Single replacements in a minibinder against a DUF3303 protein

The target was the DUF3303 domain-containing protein from Desulfobacterales bacterium SG8_35_2.

Target sequence: MLFLCYWELNENMPSIQHMGVAKMLTEAGLFPPPGVEMIRFDKTPSNWGVTVFKADSVEAATSLIGMWRVAAPGFFKKVKMSPAMPVKESAALGAKLYKSIKEAEAQMKQKEAAPAK

Starting binder sequence: MTPEEREKLRRHAAAVEAALDDLEKNGSNEKREFKLAAPIVDLVEDGMKTEAAPNFQIFARAIDRADKTAESPEERIRLVRSALEELKKALGI

Predicted starting complex, target first:
């Protein structure tokens, strides 16, 4: 399952502390966790970044972010993570749902117009 | 500072330079960012145990400024490299 994650580092935490956490998690073999395939791991100069990944479970996806919070409370200023789908697949799903809803609306109108029983 | 301490610091500094070169040539990913972060931490941790601790405090603050003020990945690399060169000059390594 594809996930998108936006994160902001806490500016009040020194960069050496951010790096120390990263070193510890990597050397302990904890990051990345089992069941995660890293696709993108990009940090901007403005102390925020994006992680794009596939995870086998919500537990694996949660662990990817959660280990940093456990290792250093206040590591992130903000995190926003969500499962996602490619735009083409989202559009195809939308078209299918539209068709199903229009069929349901037509059935509702038939029931309203002719409930003579 | 003992010759053993000095040589350890040289190895860490060389690892930082190699990681900066790799980032500059190949771009950023999680592995290359961690390749940079580890020897930076090693430099500060080991350096703070020596009589040159004030120089490592200056280095750590310069790293913090690079991460928080750089406007591009290229500028960040330049600032980190500059901080390392100032440290090496101050210590004679």
């Amino acid at each position: 399952m594809l996930f998108l994650c936006y994160w902001e580092l806490n500016e009040n935490m020194p960069s050496i502390q951010h790096m120390g956490v990263a070193k510890m998690l990597t050397e302990a073999g904890l990051f990345p966790p089992p069941g995660v395939e890293m696709i993108r791991f990009d940090k901007t100069p403005s102390n925020w970044g994006v992680t794009v990944f596939k995870a086998d479970s919500v537990e694996a996806a949660t662990s990817l972010i959660g280990m940093w919070r456990v290792a250093a409370p206040g590591f992130f200023k903000k995190v926003k993570m969500s499962p996602a789908m490619p735009v083409k697949e989202s559009a195809a799903l939308g078209a299918k749902l539209y068709k199903s809803i229009k069929e349901a609306e037509a059935q509702m109108k038939q029931k309203e117009a002719a409930p003579a029983k | 500072m003992t010759p053993e301490e000095r040589e350890k610091l040289r190895r860490h500094a060389a690892a930082v330079e190699a990681a900066l070169d790799d980032l500059e040539k190949n771009g950023s990913n999680e592995k290359r960012e961690f390749k940079l972060a580890a020897p930076i931490v090693d430099l500060v941790e080991d350096g703070m145990k020596t009589e040159a601790a004030p120089n490592f405090q200056i280095f750590a603050r310069a790293i913090d400024r690079a991460d928080k003020t750089a406007e591009s990945p290229e500028e960040r690399i330049r600032l980190v490299r500059s901080a390392l060169e100032e440290l090496k000059k101050a210590l004679g390594i």

Every structure and binding effect described here was predicted by computation rather than measured.

Round 1 made the replacement p.Glu71Gln in the starting binder, which served as the reference, the best design so far. Glu71 sat in a loop and grazed target Pro45. The replacement was predicted to be neutral and was not kept. Glutamine made the same faint contact, suggesting that the negative charge mattered little there.

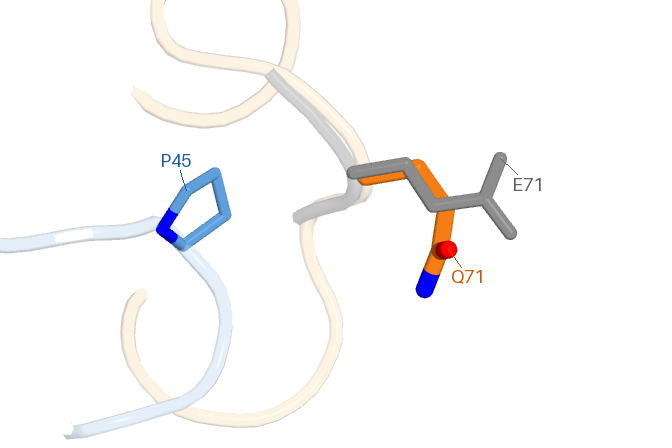
The p.Glu71Gln replacement beside target Pro45, with the old side chain in gray, the new one in orange and the target in blue. These views use one predicted model apiece and draw its polar contacts as dashes; the text goes by what most predictions agree on, which may be fewer bonds.

Round 2 tried p.Arg61Glu in binder helix 3, where arginine had no lasting contact with the target. Predicted affinity stayed about the same. Glutamate also made no stable contact, so the reversed charge probably had no partner to attract or repel.

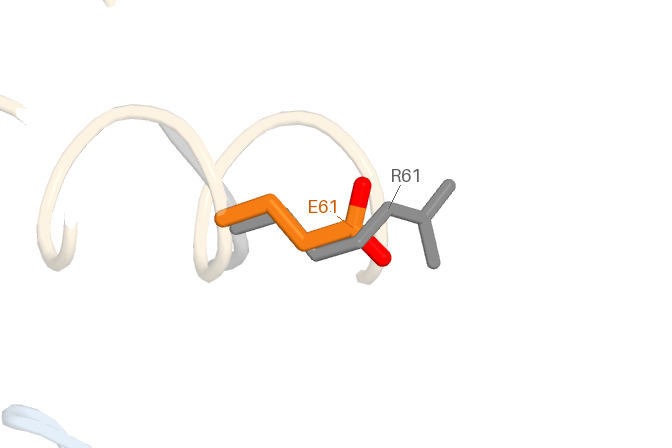
The p.Arg61Glu replacement, with no target residue near enough to draw.

In round 3, p.Glu71Phe put an aromatic ring in place of the loop glutamate that brushed target Pro45. The predicted effect was neutral. Aromatic rings can stack against proline, but this one only skimmed Pro45 and presumably buried little surface.

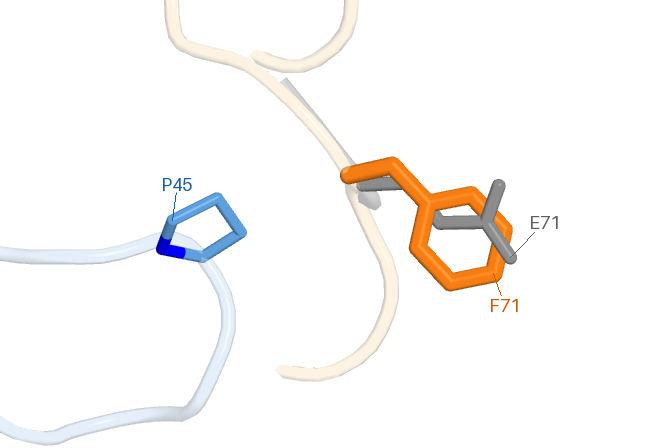
The p.Glu71Phe replacement beside target Pro45.

Round 4 introduced p.Ala60Ile in helix 3, where alanine packed against target Ile16. There was no clear change in predicted affinity. Isoleucine leaned on the same residue and found no new partner, so the site seemed to accept extra hydrophobic bulk without rewarding it.

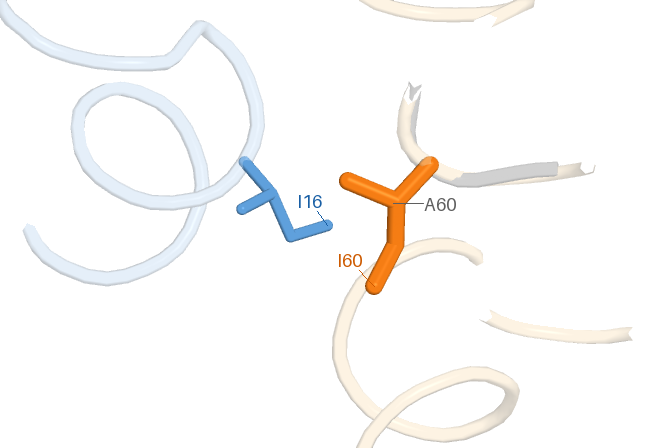
The p.Ala60Ile replacement beside target Ile16.

Round 5, p.Ile63Val, shortened a helix 3 side chain that rested on target Met19. This was predicted to be neutral. Valine still reached Met19, although binder Ala60 lost its contact with target Ile16. Either branched hydrophobic residue appeared sufficient to cover the methionine.

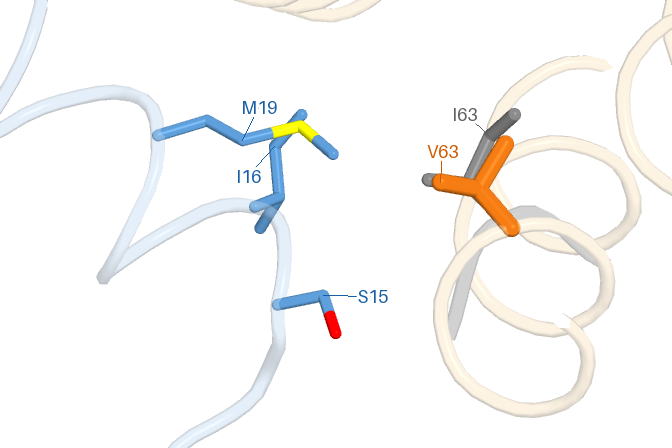
The p.Ile63Val replacement with target Ser15, Ile16 and Met19.

Round 6 made p.Glu30Trp in helix 2, where glutamate lay against target Met38 and Phe41. Predicted affinity increased, and this design became the reference. Tryptophan kept those partners and also reached target Phe31 and Pro32, while binder Phe34 lost its packing against target Thr26. These neighbors of position 30 are nonpolar and offer a carboxylate little compensation for shedding its water. A broad aromatic ring probably suited them better and covered more of their surface.

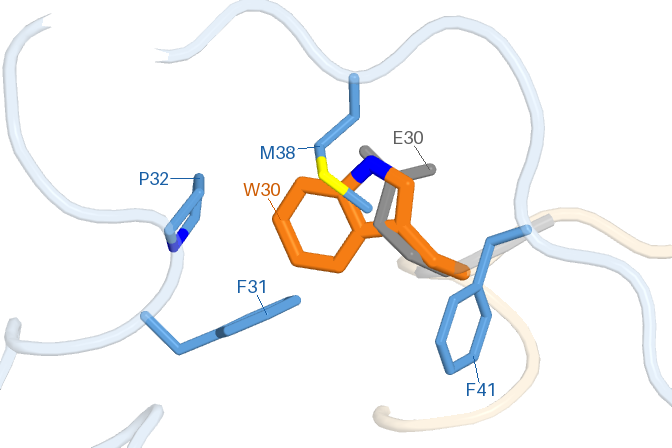
The p.Glu30Trp replacement with target Phe31, Pro32, Met38 and Phe41.

In round 7, p.Pro39Ala was added to the Trp30 design, replacing a helix 2 proline that had no steady contact with the target. The replacement was predicted to be beneficial, and the design carrying Trp30 and Ala39 became the reference. Alanine made no steady contact either, so the contacts did not explain the gain. Proline lacks the backbone amide hydrogen needed for helical hydrogen bonding, whereas alanine favors helices. The change may therefore have steadied the helix that held binder Ala38, Ile40 and Val41 against the target.

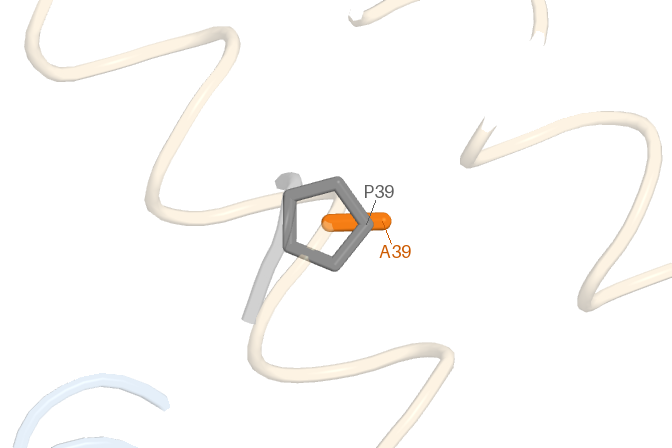
The p.Pro39Ala replacement, with no target residue within drawing range.

Round 8 tested p.Ala70Ser at a binder loop position in slight contact with target Pro45. Predicted affinity was essentially unchanged, and the reference stood. Serine stayed in equally slight contact, and a proline side chain offers its hydroxyl no hydrogen-bonding partner.

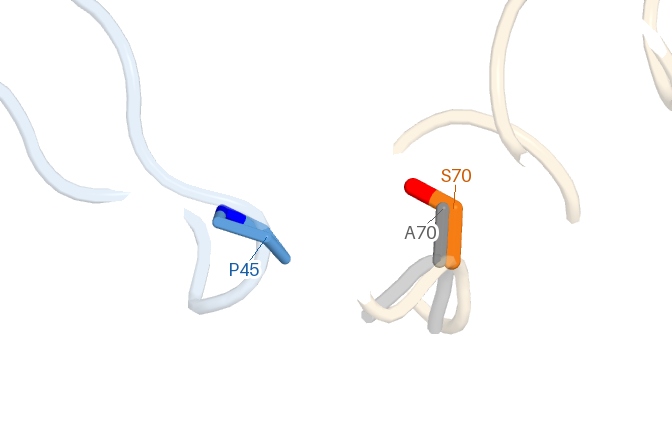
The p.Ala70Ser replacement beside target Pro45.

Round 9 brought p.Asn55Leu to helix 3, at an asparagine that did not engage the target. The prediction was again neutral. Leucine found no stable contact, so its added hydrophobicity probably had no target surface to act on.

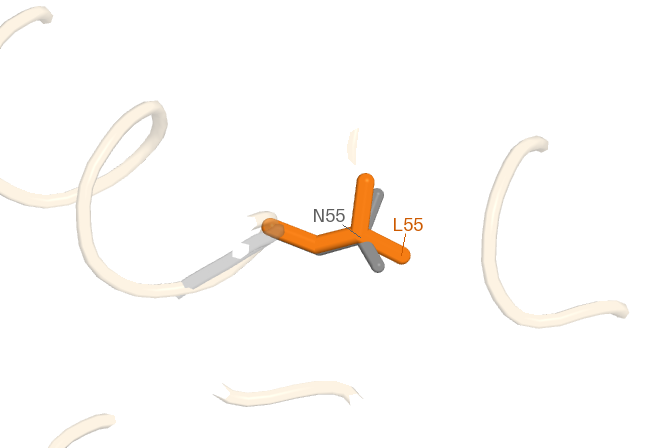
The p.Asn55Leu replacement, with no target residue close enough to show.

In round 10, p.Trp30Tyr exchanged the ring that packed against target Phe31, Pro32, Met38 and Phe41. Predicted affinity held about level, so Trp30 remained in the reference. Tyrosine touched all the same residues. Together with round 6, this suggested that the patch favored a large aromatic side chain over glutamate without specifically needing tryptophan.

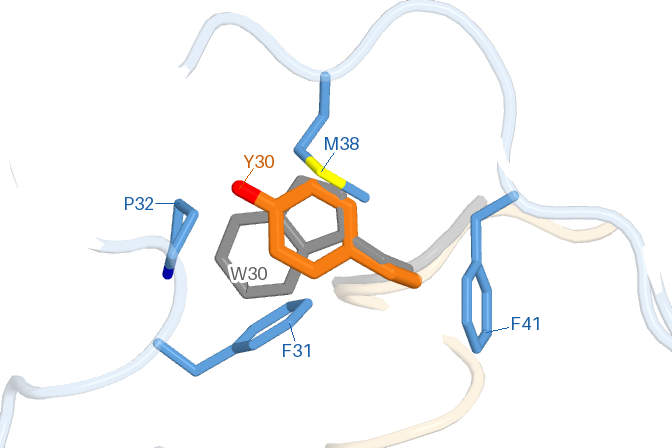
The p.Trp30Tyr replacement with target Phe31, Pro32, Met38 and Phe41.

Round 11 applied p.Glu45Thr to a helix 2 glutamate that only just reached target Lys23. It was predicted to be neutral. The shorter, uncharged threonine lost that contact, which had probably contributed little. In the reference, the salt bridge to Lys23 came from binder Asp42.

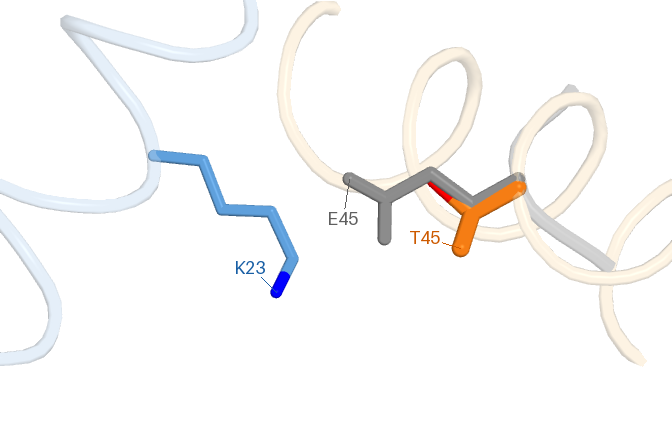
The p.Glu45Thr replacement near target Lys23.

Round 12 returned to the loop with p.Glu71Asp, shortening the acidic side chain that grazed target Pro45. No appreciable shift in affinity was predicted. Aspartate kept the marginal contact, so side-chain length seemed to matter as little there as charge had.

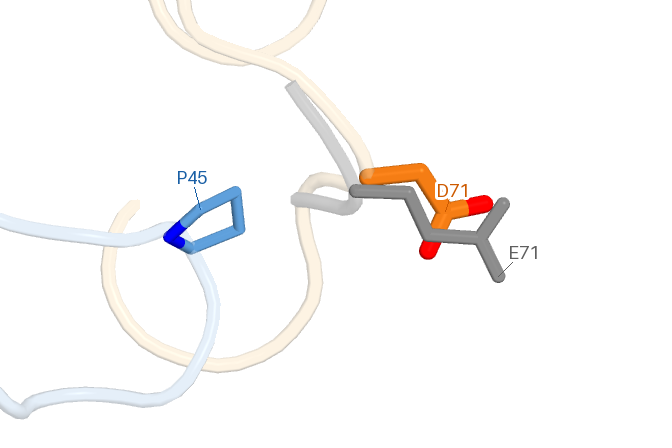
The p.Glu71Asp replacement beside target Pro45.

In round 13, p.Asn29Trp enlarged a binder loop residue that lightly touched target Phe41. The replacement was predicted to be neutral and was not carried forward. Tryptophan packed along target Met38, Ile39, Arg40 and Phe41. Elsewhere, however, a backbone hydrogen bond between binder Asp67 and target Lys43 disappeared, and binder Arg76 came close to that same lysine, bringing positive charges together. These changes may have offset the new packing, a reason to read the whole interface after any replacement.

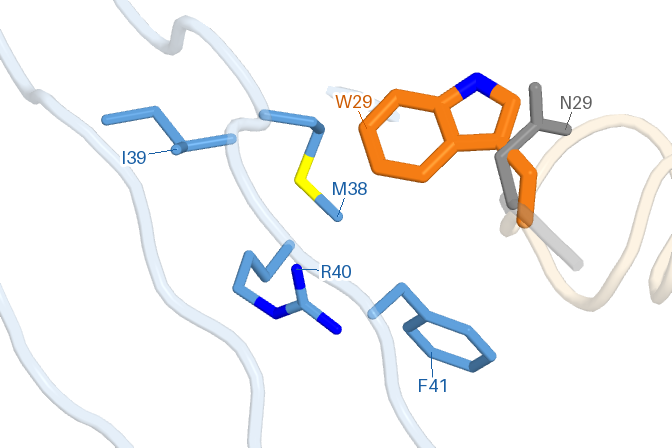
The p.Asn29Trp replacement with target Met38, Ile39, Arg40 and Phe41.

Round 14 tried p.Val44Ile in helix 2, where valine packed against target Ile16. Predicted affinity neither rose nor fell appreciably. Isoleucine kept that contact, while binder Val41 lost touch with target Gly20. Valine apparently already supplied what this hydrophobic spot could use.

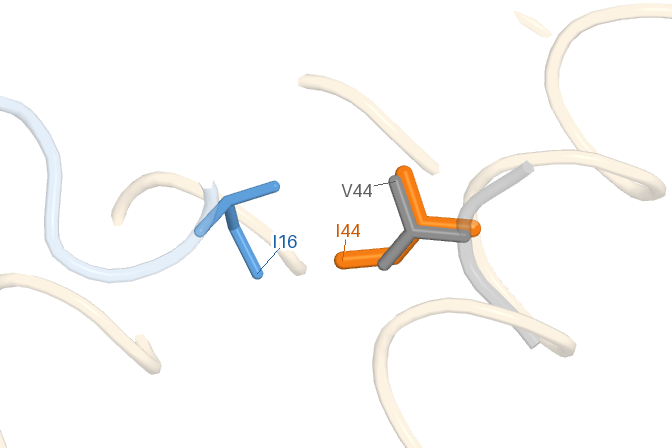
The p.Val44Ile replacement beside target Ile16.

Round 15 repeated p.Ile63Val, now alongside Trp30 and Ala39, at the isoleucine lying against target Met19. Once more it was predicted to be neutral. Valine maintained the packing, this time with no loss elsewhere, supporting the idea that the extra carbon of isoleucine was dispensable.

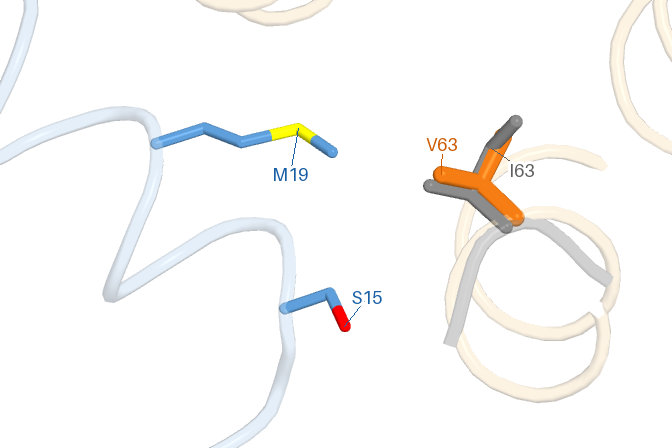
The p.Ile63Val replacement with target Ser15 and Met19.

In round 16, p.Glu71Pro placed a rigid residue where glutamate skimmed target Pro45. Predicted affinity remained similar to that of the reference. The new proline also skimmed Pro45, and binder Asp67 gained a salt bridge with target Lys43, perhaps too exposed to water to add much. Loops often accommodate proline more readily than helices do, which could explain the contrast with position 39.

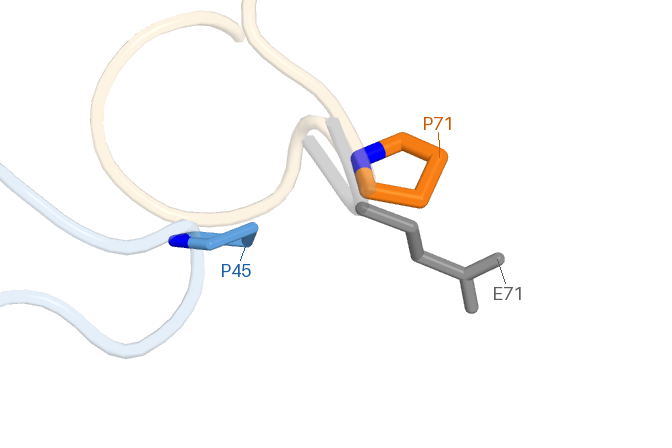
The p.Glu71Pro replacement beside target Pro45.

Round 17 made p.Ser82Glu in helix 4, where serine had no persistent target contact. A neutral effect was predicted. Glutamate had no such contact either, and its charge was probably too far from the target to matter.

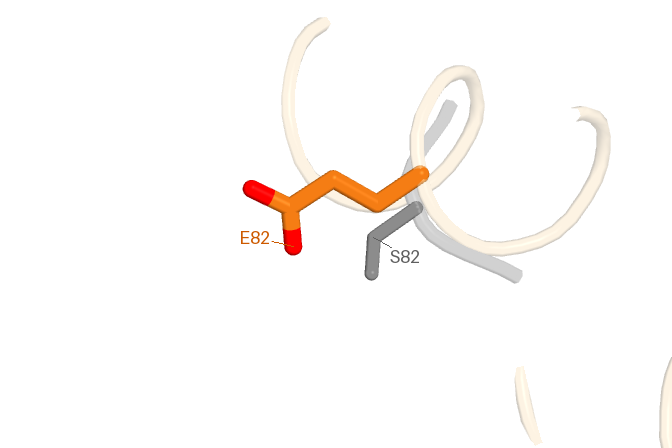
The p.Ser82Glu replacement, with no target residue near enough to draw.

Round 18 tested p.Met48Lys at a helix 2 methionine that did not bear on the target. Predicted affinity changed little. Lysine likewise stayed clear of the interface, which probably explains why a charged residue could stand in for a hydrophobic one.

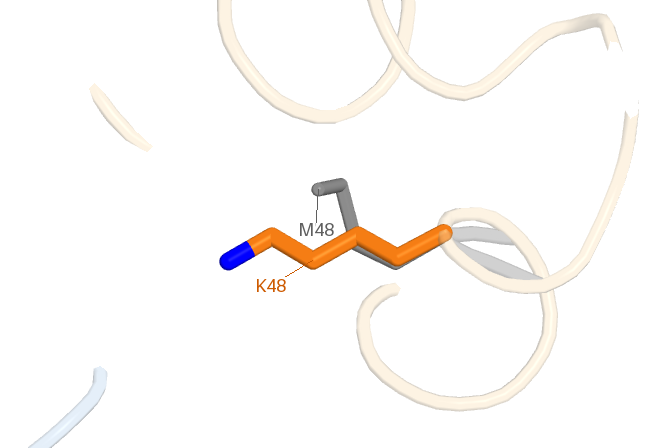
The p.Met48Lys replacement, with no target residue within drawing range.

In round 19, p.Glu33Trp replaced a helix 2 glutamate that packed against target Phe41. This was predicted to be neutral, and Glu33 was retained. Tryptophan made no consistent target contact, and binder Arg76 moved near the like-charged target Lys43. The same exchange had paid off at position 30, but here the ring apparently found no surface to settle on.

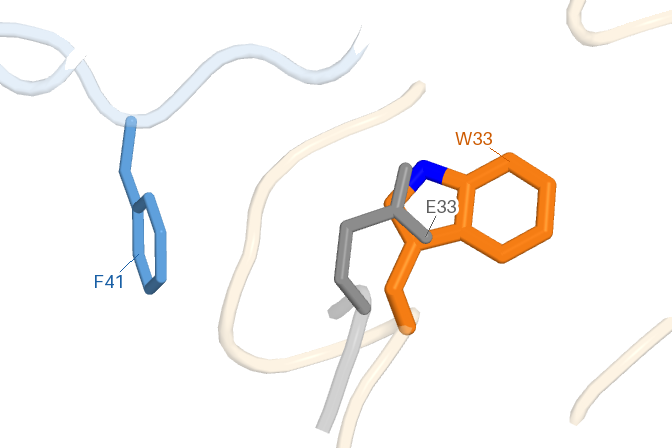
The p.Glu33Trp replacement near target Phe41.

The best design overall was the reference from round 7, carrying p.Glu30Trp and p.Pro39Ala. Its predicted affinity showed a large increase over the starting binder, and its interface was modelled with confidence.

Final binder sequence: MTPEEREKLRRHAAAVEAALDDLEKNGSNWKREFKLAAAIVDLVEDGMKTEAAPNFQIFARAIDRADKTAESPEERIRLVRSALEELKKALGI

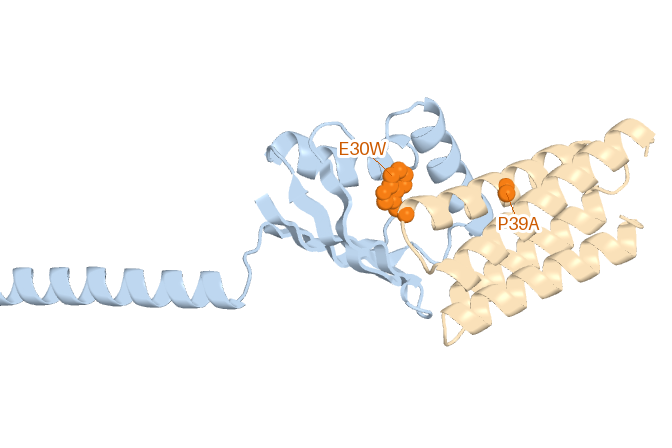
The final complex, with the target in pale blue, the binder in pale orange and the side chains that differ from the start as orange spheres.

For this target, the predictions favor a large aromatic residue at binder position 30, either tryptophan or tyrosine, covering target Phe31, Pro32, Met38 and Phe41. They also favor alanine over proline at position 39, probably for the sake of the helix. In the final model, binder Phe34 extended the aromatic packing across target Ala22, Phe31, Phe41 and Trp68. Binder Ala37, Ile40, Val41 and Ile63 gathered around target Met19, and binder Val44 met target Ile16. This region appears to suit small or branched hydrophobic side chains, with valine and isoleucine about equivalent at positions 44 and 63.

Polar contacts completed the modelled interface. Binder Asp42 formed a salt bridge with target Lys23, against which binder Ala38 and Val41 packed. Binder Asp64 and Asp67 hydrogen-bonded to target Ser15, and binder Lys68 to the backbone of target Glu11 and Met13. None of these residues was replaced, nor were Phe34, Ala37 and Ile40, so the case for keeping them rests on the predicted structure alone.

The predictions argue against glutamate at position 30 and proline at position 39. Crowding positive charge near target Lys43 may also be worth avoiding, although no round isolated that effect. They give little reason to add bulk at binder positions 29, 33 or 60, or to keep varying the loop beside target Pro45 and the noncontacting positions 48, 55, 61 and 82.